The target, from a PDZ domain-containing protein, had this sequence: PCPRLCHLRKLPNFTGYGFNLHAEKGKTGHYIGKVDIGSPAEFAGVKDGDRIVEVNGVNLCERTNKQVVERIKSDPNETIFLVVDPETD

The starting design was an antibody Fv with these heavy and light chains: VH: QVQLQESGAGLVKPSETLSLTCGVAGGSFSGYLYSWIRQPPGKGLEWIGEIRSTGSTNYNPSLKSRVTISVDTSKSQFSLKLSSVTAADTAVYYCARYKGEETFTRALAYWGQGTLVTVSS VL: DIQMTQSPSILSASVGDRVTITCRASQSIRNDLAWYQQKPGKAPTLVIYDADTLGSGVPSRFSGTESGTEFTLTISSLQPDDFATYYCQQKGEYPDTFGQGTKLEIK

Predicted structure:
Amino acid sequence: PCPRLCHLRKLPNFTGYGFNLHAEKGKTGHYIGKVDIGSPAEFAGVKDGDRIVEVNGVNLCERTNKQVVERIKSDPNETIFLVVDPETD
Amino acid sequence: QVQLQESGAGLVKPSETLSLTCGVAGGSFSGYLYSWIRQPPGKGLEWIGEIRSTGSTNYNPSLKSRVTISVDTSKSQFSLKLSSVTAADTAVYYCARYKGEETFTRALAYWGQGTLVTVSS
Amino acid sequence: DIQMTQSPSILSASVGDRVTITCRASQSIRNDLAWYQQKPGKAPTLVIYDADTLGSGVPSRFSGTESGTEFTLTISSLQPDDFATYYCQQKGEYPDTFGQGTKLEIK
């Protein structure tokens, strides 16, 4: 599998994007935890365990979880992820 | 702010179905993940399962054959049914909501006060 | 299922003490760990999420750390309001699981 661009758009009948984000202290990388069925994340092709490489075209290397959250929320209606699945990572 | 309240019968006979409802007030119901957790008297916490306001569920495998969690978005409620109960199902039952996307985390930030359900003849 | 093992089961301490409670996961859960406080007759309340982040309104004397599969909750100067039972919970893999609890008692 290769890197994928996922365009997450808010839906009128769904609050948020429907995923959680996690990382380990002292390690690089930001990962998708669980993706909700029927969510913007699912429709965009985001999968459990994907590593997020970029948000809105900006590489996440060495950024804190807080910085990543802020970048995801910079546009309240959409975000674009570049992801790799766990096996490709 | 967000307030959750459990309701339902406090006494259930063995082999029957335990049925509880959680009302959600003080905020939007849609777009959140909700959970049922139980605690036998004097014991620890056990996660029963979760439901998204869209109806998607995940259950504890230890209870999966007996558990149904459902939503009624028009009433801002979600419910628990646990079939074929025994004395081992006597517990305080809590409903809860996970944090929203302000942090993208699955922590249980909002809890109901809990309701004791006793399984007894 | 991921087992969460807390230690100690019971901890006796005095007001002003620094106390540490440990929770160990049976496999990696990254930072998907929360700590809850529960007083008798009350629902649990969130203390720490994502292993080291304070819940809303939680006093700064509480802190969390993670090292591999070992997680700690520390109270730097114990207050009377802190005597309670504490539970860790992992959310990295279904089913979500709790530790068995640590009861923090007045010495």

The site centred on a target strand running from Gly18 to His22. Nearby lay a helix carrying Val69, Ile72 and Lys73, loops at either end of the strand, and a stretch from Tyr31 to Ile37. The antibody's CDR-H3 loop reached the strand and helix, CDR-L1 covered target His22 to Glu24, and CDR-L3 faced target Lys34. Residues are numbered sequentially along each chain, not by an antibody scheme. All structures and binding effects described here were computed, and none was measured.

Step 1 tried heavy-chain G31L/F104W, which ranked worse than the start. In CDR-H3, Phe104 had nestled against target Phe19, Val69, Ile72 and Lys73, with a backbone hydrogen bond to Leu21, while Gly31 in CDR-H1 had only grazed target Thr15. The variant could not be placed reliably on the target. Either larger side chain may have caused crowding, and neither was kept.

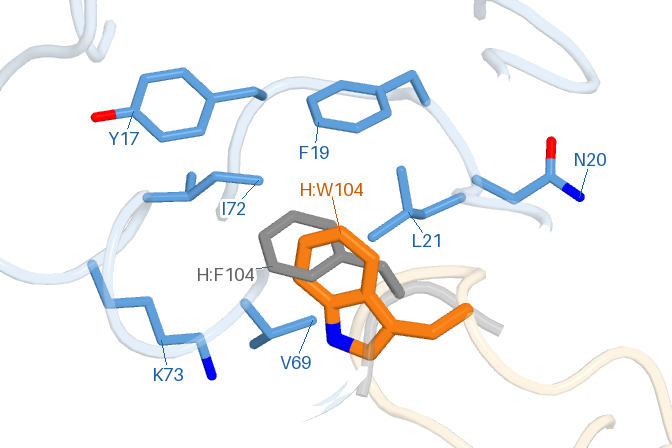
Heavy-chain F104W near target Phe19, Leu21, Val69 and Ile72, with the old side chain gray, the new one orange and target residues blue. The close-ups each come from a single predicted structure, whose polar contacts are dashed; the text counts only contacts that most of the models share.

Step 2 combined heavy-chain S56T/E101D with light-chain E93S and was predicted to bind more tightly, becoming the best design so far. Heavy-chain Thr56 in CDR-H2 still rested on target Ile37. The shorter heavy-chain Asp101 stayed against target Gly16 and kept a hydrogen bond to the Tyr17 backbone, but lost the one to Gly18. Light-chain Ser93 brushed target Lys34, where glutamate had made no lasting contact. These small shifts did not reveal which substitution helped.

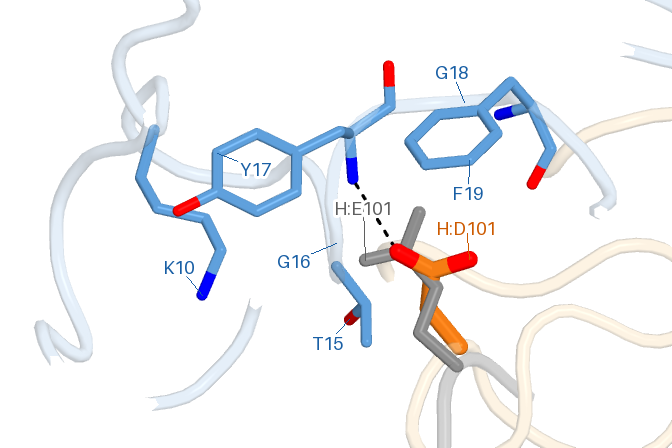
Heavy-chain E101D beside target Gly16, Tyr17 and Gly18.

In step 3, heavy-chain F104L scored about level with the best design so far and was not adopted. Leucine kept the backbone bond to target Leu21 and lay against Phe19, Leu21, Val69 and Ile72, though no longer Lys73. Heavy-chain Asp101 lost its bond to target Tyr17. This largely nonpolar patch apparently could accept a hydrophobic side chain without an aromatic ring.

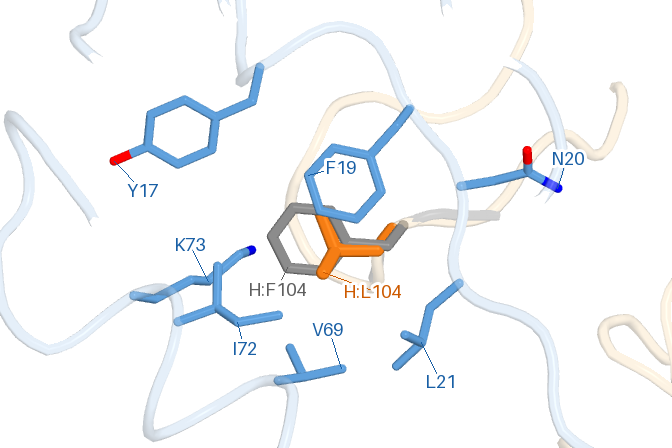
Heavy-chain F104L among target Phe19, Leu21, Val69 and Ile72.

Light-chain R30N/Y94W, in step 4, brought a large predicted loss. Arg30 in CDR-L1 had stretched across target His22, Glu24 and Tyr31, and Tyr94 in CDR-L3 had leaned on target Lys34. No dependable model of the complex emerged. Asparagine lacks arginine's reach and charge, but the bulkier tryptophan could also have contributed.

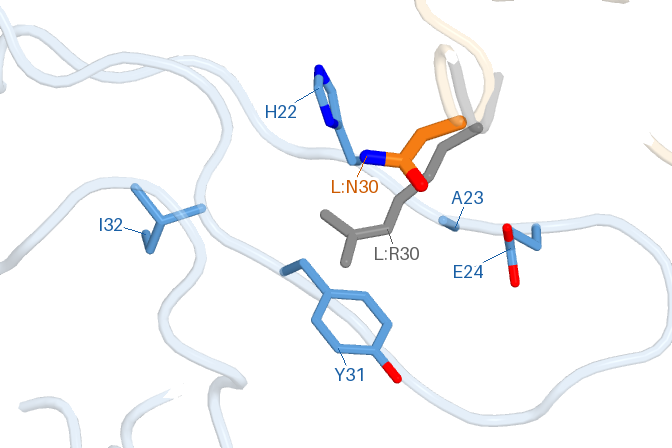
Light-chain R30N, overlaid on the earlier design's pose, with target His22, Glu24 and Tyr31.

Step 5 joined heavy-chain T56Y to light-chain R30N/K91V and ranked far worse. Besides changing light-chain Arg30 again, it put a large ring where threonine had met target Ile37, and a branched side chain on a residue whose backbone had bonded to target Lys34. The binding geometry was too uncertain to show what became of those contacts.

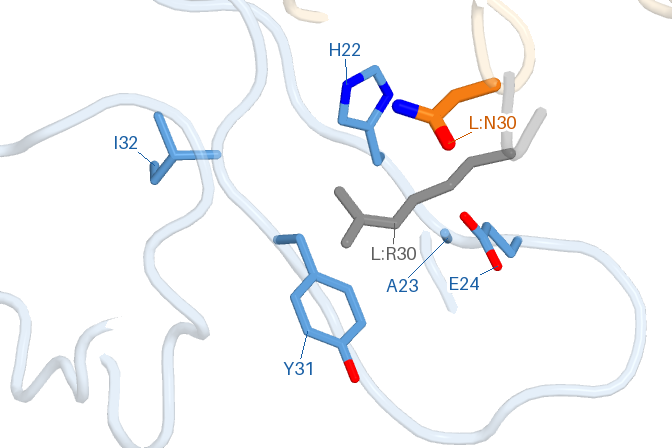
Light-chain R30N near target His22, Ala23, Glu24 and Tyr31.

With light-chain K91L alone, step 6 was expected to give a weaker binder. The backbone of this CDR-L3 residue still bonded to target Lys34, but in CDR-L1, Arg30 lost contact with target Tyr31 and Asn31 lost its hydrogen bonds to target Ala23. Leucine may therefore have acted indirectly, by shifting the neighbouring loop.

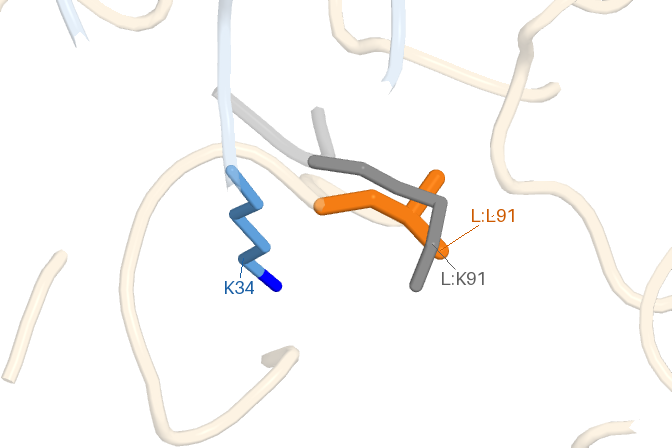
Light-chain K91L beside target Lys34.

Step 7, heavy-chain R52N/R106I with light-chain S93G, scored far below the best design so far. Both arginines had formed salt bridges with target Asp36. Heavy-chain Arg52 had also touched target Phe14, and heavy-chain Arg106 had lain against target Asn20 and Lys34, whereas the serine had only skimmed Lys34. The variant had no trustworthy placement. Removing both positive partners of the aspartate was a plausible cause, though not one tested separately.

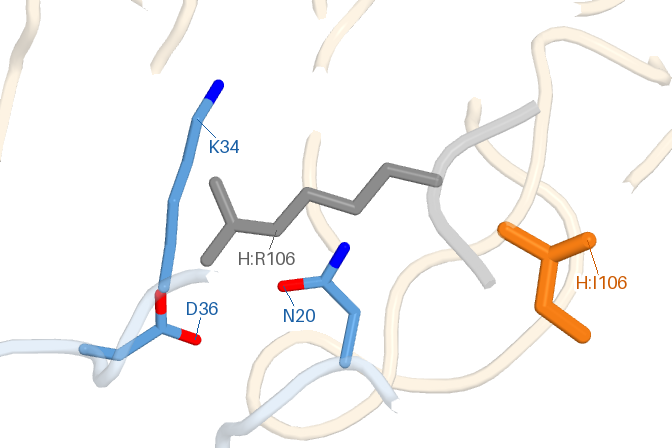
Heavy-chain R106I, overlaid on the earlier design's pose, with target Asn20, Lys34 and Asp36.

Step 8 introduced heavy-chain F104I and light-chain R30A/D32Q, and the variant was predicted to bind more weakly. Heavy-chain Ile104 retained only target Phe19, losing the helix and the Leu21 bond, and light-chain Ala30 reached only target His22. Light-chain Gln32 still bonded to target Asn20 but traded a hydrogen bond with His22 for one with the Leu21 backbone. Isoleucine branches closer to the backbone than leucine and may have fitted less well, although the other substitutions clouded that comparison.

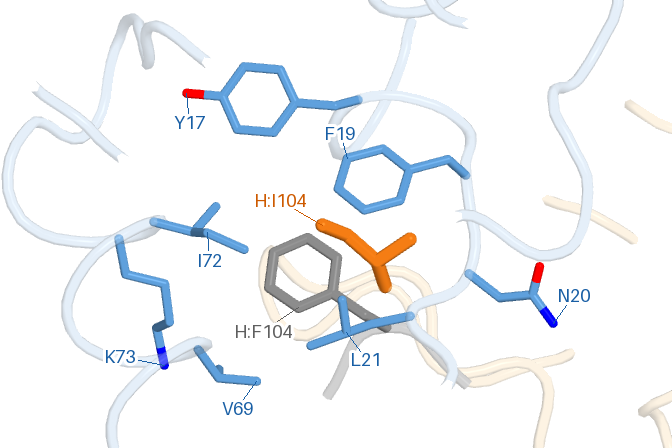
Heavy-chain F104I with target Phe19, Leu21, Val69 and Ile72.

In step 9, heavy-chain Y32N with light-chain D32N/K91F left the ranking essentially unchanged and was not carried forward. Heavy-chain Asn32 in CDR-H1 gave up the tyrosine's contact with target Thr15. Light-chain Asn32, similar in shape to aspartate, preserved the hydrogen bonds to target Asn20 and His22, and light-chain Phe91 kept the backbone bond to target Lys34. Bulk alone thus seemed a poor explanation for the earlier result with leucine at position 91.

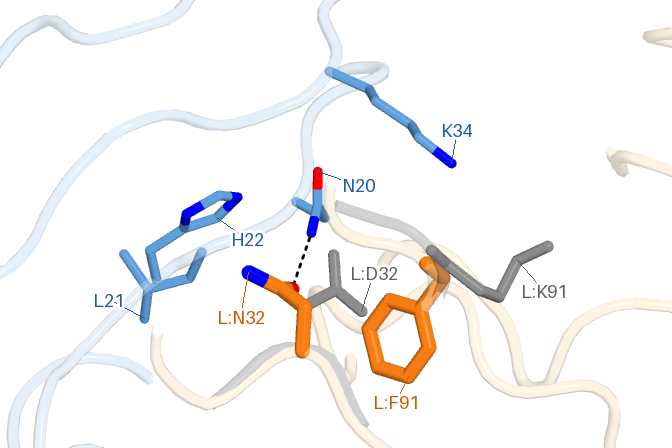
Light-chain D32N/K91F near target Asn20, His22 and Lys34.

Step 10 made one substitution, light-chain G92Y, for a predicted gain, and this variant became the best design so far. Glycine in CDR-L3 had scarcely reached target His22 and Lys34. Tyrosine settled against His22, and its backbone formed a hydrogen bond with Lys34. A ring offers histidine a broad surface that glycine cannot, which probably helped outweigh the contacts lost between heavy-chain Arg106 and target Lys34, and between light-chain Asp32 and target Asn20.

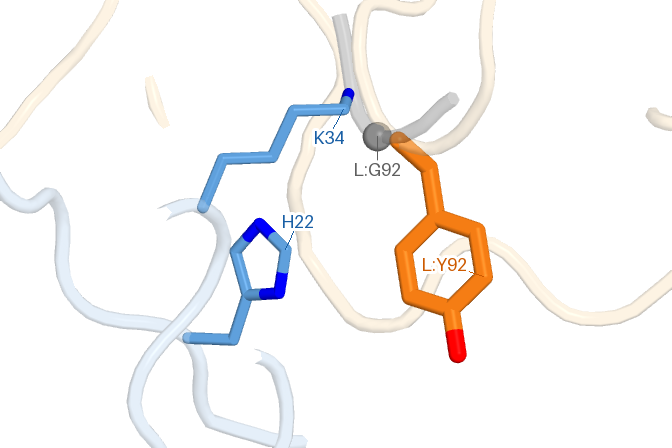
Light-chain G92Y beside target His22 and Lys34.

Light-chain R30I followed in step 11 and ranked far worse. Arginine had spanned target His22, Glu24 and Tyr31, whereas the isoleucine variant could not be positioned with confidence. This time the effect belonged to position 30 alone. A long, positive side chain presumably suited two rings and an acid better than a short, branched hydrocarbon did.

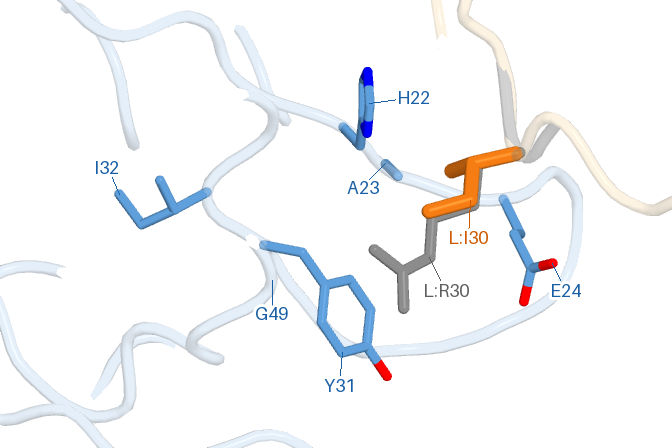
Light-chain R30I, overlaid on the earlier design's pose, with target His22, Glu24 and Tyr31.

Step 12 paired heavy-chain Y32N with light-chain D32N and was expected to give a much weaker binder. The tyrosine's contact with target Thr15 disappeared again, and heavy-chain Phe104 no longer pressed against target Leu21, yet light-chain Asn32 bonded to both target Asn20 and His22. The contacts did not account for so large a drop. The same pair had been tolerated in step 9 alongside light-chain Phe91 and Gly92, so its effect appeared to depend on the surrounding sequence.

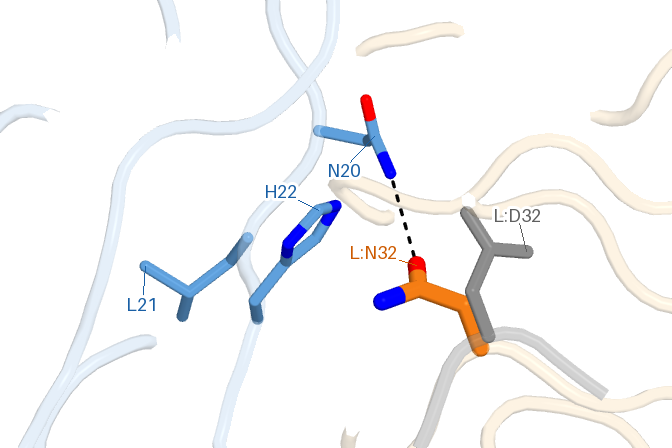
Light-chain D32N with target Asn20, Leu21 and His22.

Heavy-chain E102N/F104A plus light-chain R30E, in step 13, scored below the best design so far. The antibody sat differently on the target. Heavy-chain Asn102 lacked the glutamate's backbone bond to target Lys73, and heavy-chain Ala104 only grazed target Val69 and Lys73. Light-chain Glu30 lay at target Thr64 and Asn65, away from its former partners. Loss of hydrophobic bulk and repulsion from target Glu24 could each have encouraged the move.

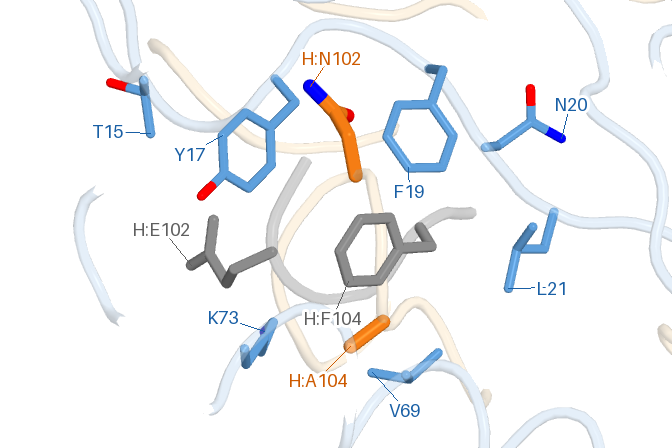
Heavy-chain E102N/F104A near target Phe19, Asn20, Val69 and Lys73.

Step 14 tried heavy-chain E102Q with light-chain R30L and produced a large predicted loss. No reliable complex was obtained. Heavy-chain Glu102 had bonded to target Lys73 through its backbone, which glutamine could in principle also do, although its negative charge was gone. Leucine, like isoleucine, probably made a poor replacement for arginine over target His22, Glu24 and Tyr31.

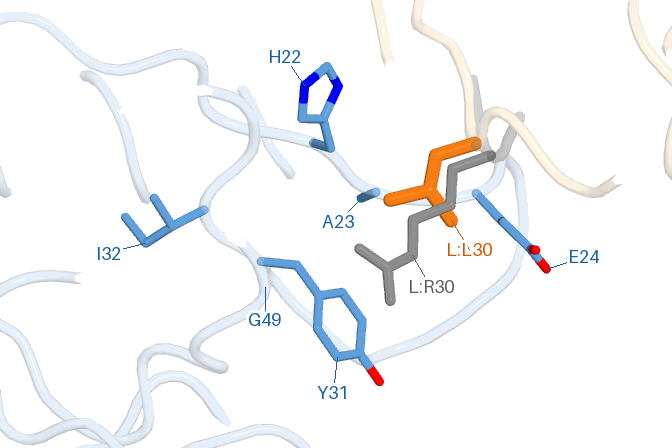
Light-chain R30L beside target His22, Glu24 and Tyr31.

In step 15, light-chain S28K/K91G was predicted to bind more tightly and became the best design so far. Lys28 in CDR-L1, like the serine before it, only brushed target Glu24, though it brought an opposite charge nearby. Light-chain Lys91 had by then no stable target contact, and glycine restored the backbone bond to target Lys34. Light-chain Asp32 regained its bond to target Asn20, while heavy-chain Arg106 returned to target Lys34 and lost its Asp36 salt bridge. Charge attraction, a more adaptable backbone or both may have helped.

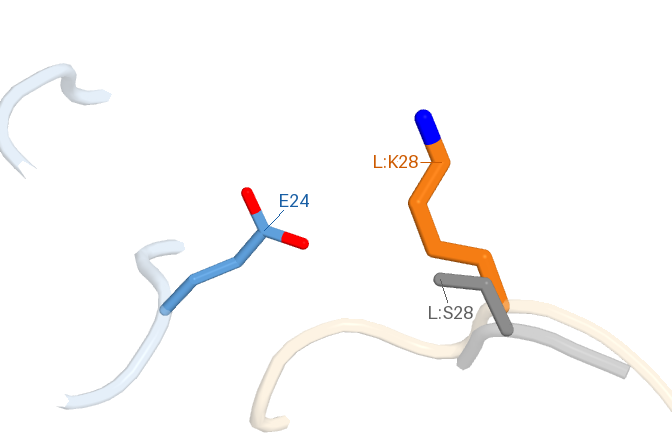
Light-chain S28K near target Glu24.

Step 16, heavy-chain D101E/F104I with light-chain D96L, ranked worse. Heavy-chain Glu101 shifted to target Thr15 and the Gly16 backbone, losing the Tyr17 bond. Heavy-chain Ile104 again missed the helix and made only a backbone bond with target Phe19. In CDR-L3, uncharged Leu96 could not replace the aspartate's salt bridge to target Lys34. Any of these changes could have contributed.

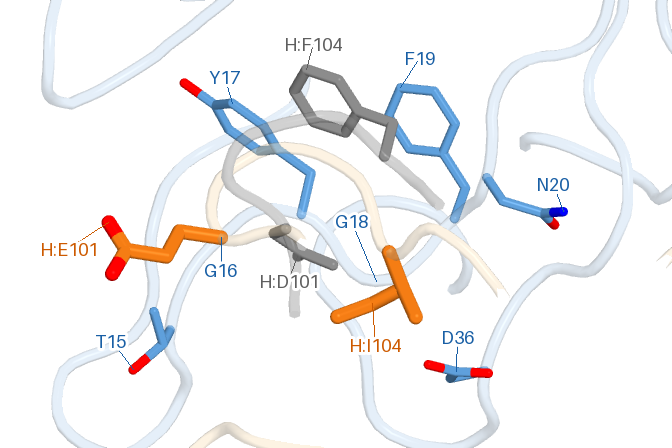
Heavy-chain D101E/F104I with target Thr15, Gly16, Tyr17 and Phe19.

Step 17 combined heavy-chain R52Y with light-chain N31W/Y94D and scored far below the best design so far. The arginine had paired with target Asp36, the asparagine had hydrogen-bonded to the target Ala23 backbone, and the tyrosine had rested on target Lys34. Large rings may have suited the first two polar contacts poorly, but without a credible placement that remained conjecture.

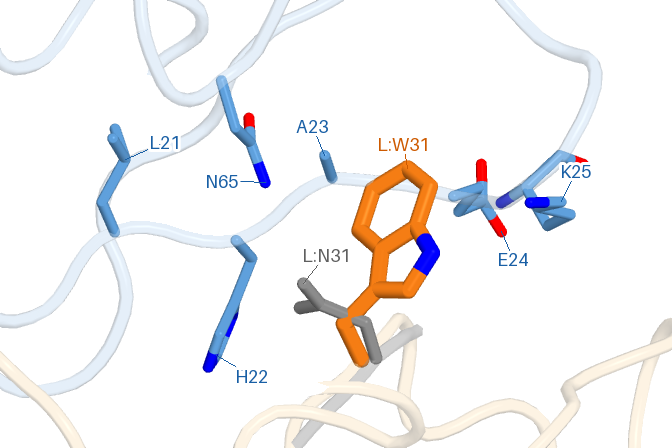
Light-chain N31W, overlaid on the earlier design's pose, with target His22, Ala23 and Glu24.

Heavy-chain E102Q and light-chain R30S, in step 18, gave a variant predicted to bind far more weakly. Its position on the target was uncertain, leaving the fate of the heavy-chain backbone bond to target Lys73 unknown. Serine is polar but probably too short to span target His22, Glu24 and Tyr31. Since E102Q was never tried alone, its share could not be separated.

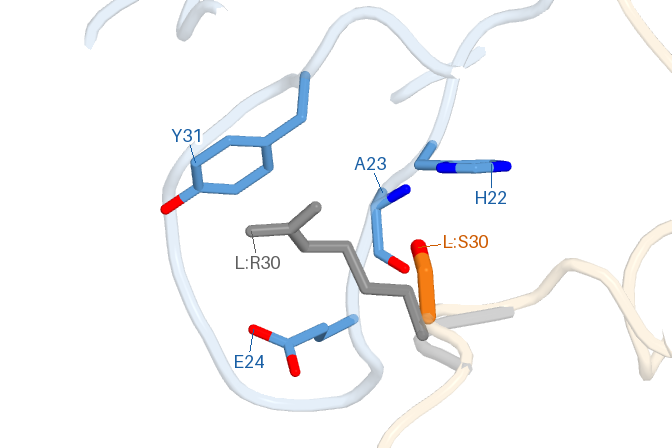
Light-chain R30S, overlaid on the earlier design's pose, with target His22, Glu24 and Tyr31.

The best design overall came from step 15 and carried heavy-chain S56T/E101D and light-chain S28K/K91G/G92Y/E93S. It ranked far better than the start, and its interface was modelled with moderate confidence. Its sequence was: VH: QVQLQESGAGLVKPSETLSLTCGVAGGSFSGYLYSWIRQPPGKGLEWIGEIRSTGTTNYNPSLKSRVTISVDTSKSQFSLKLSSVTAADTAVYYCARYKGDETFTRALAYWGQGTLVTVSS VL: DIQMTQSPSILSASVGDRVTITCRASQKIRNDLAWYQQKPGKAPTLVIYDADTLGSGVPSRFSGTESGTEFTLTISSLQPDDFATYYCQQGYSYPDTFGQGTKLEIK

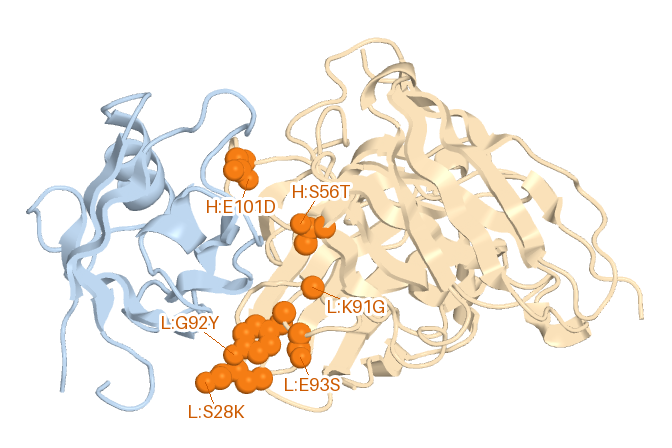
The whole final complex, with the target pale blue, the antibody pale orange and side chains that differ from the start shown as orange spheres.

Against this target, the predictions favored a hydrophobic anchor surrounded by polar contacts. At heavy-chain position 104, phenylalanine or leucine bridged target Phe19 and the helix while keeping a backbone bond to Leu21. Light-chain position 30 favored the long, positive arginine across target His22, Glu24 and Tyr31, and light-chain position 92 favored tyrosine over glycine against His22. These preferences had the most direct support, because single substitutions tested them.

Evidence for the surrounding contacts came from combined substitutions and the modelled complex. On the heavy chain, it favored positive Arg52 at target Asp36, Arg106 along target Asn20, and acidic Asp101 at the target Tyr17 backbone. On the light chain, it favored the small hydrogen-bonding Asn31 and Asp32 along target Asn20 to Ala23, with flexible Gly91, aromatic Tyr94 and acidic Asp96 around target Lys34.

The predictions argued against replacing light-chain Arg30, since every variant without it ranked lower, and against leucine at light-chain position 91. More tentatively, they disfavored alanine, isoleucine or tryptophan at heavy-chain position 104, and removal of the charged partners of target Asp36 and Lys34.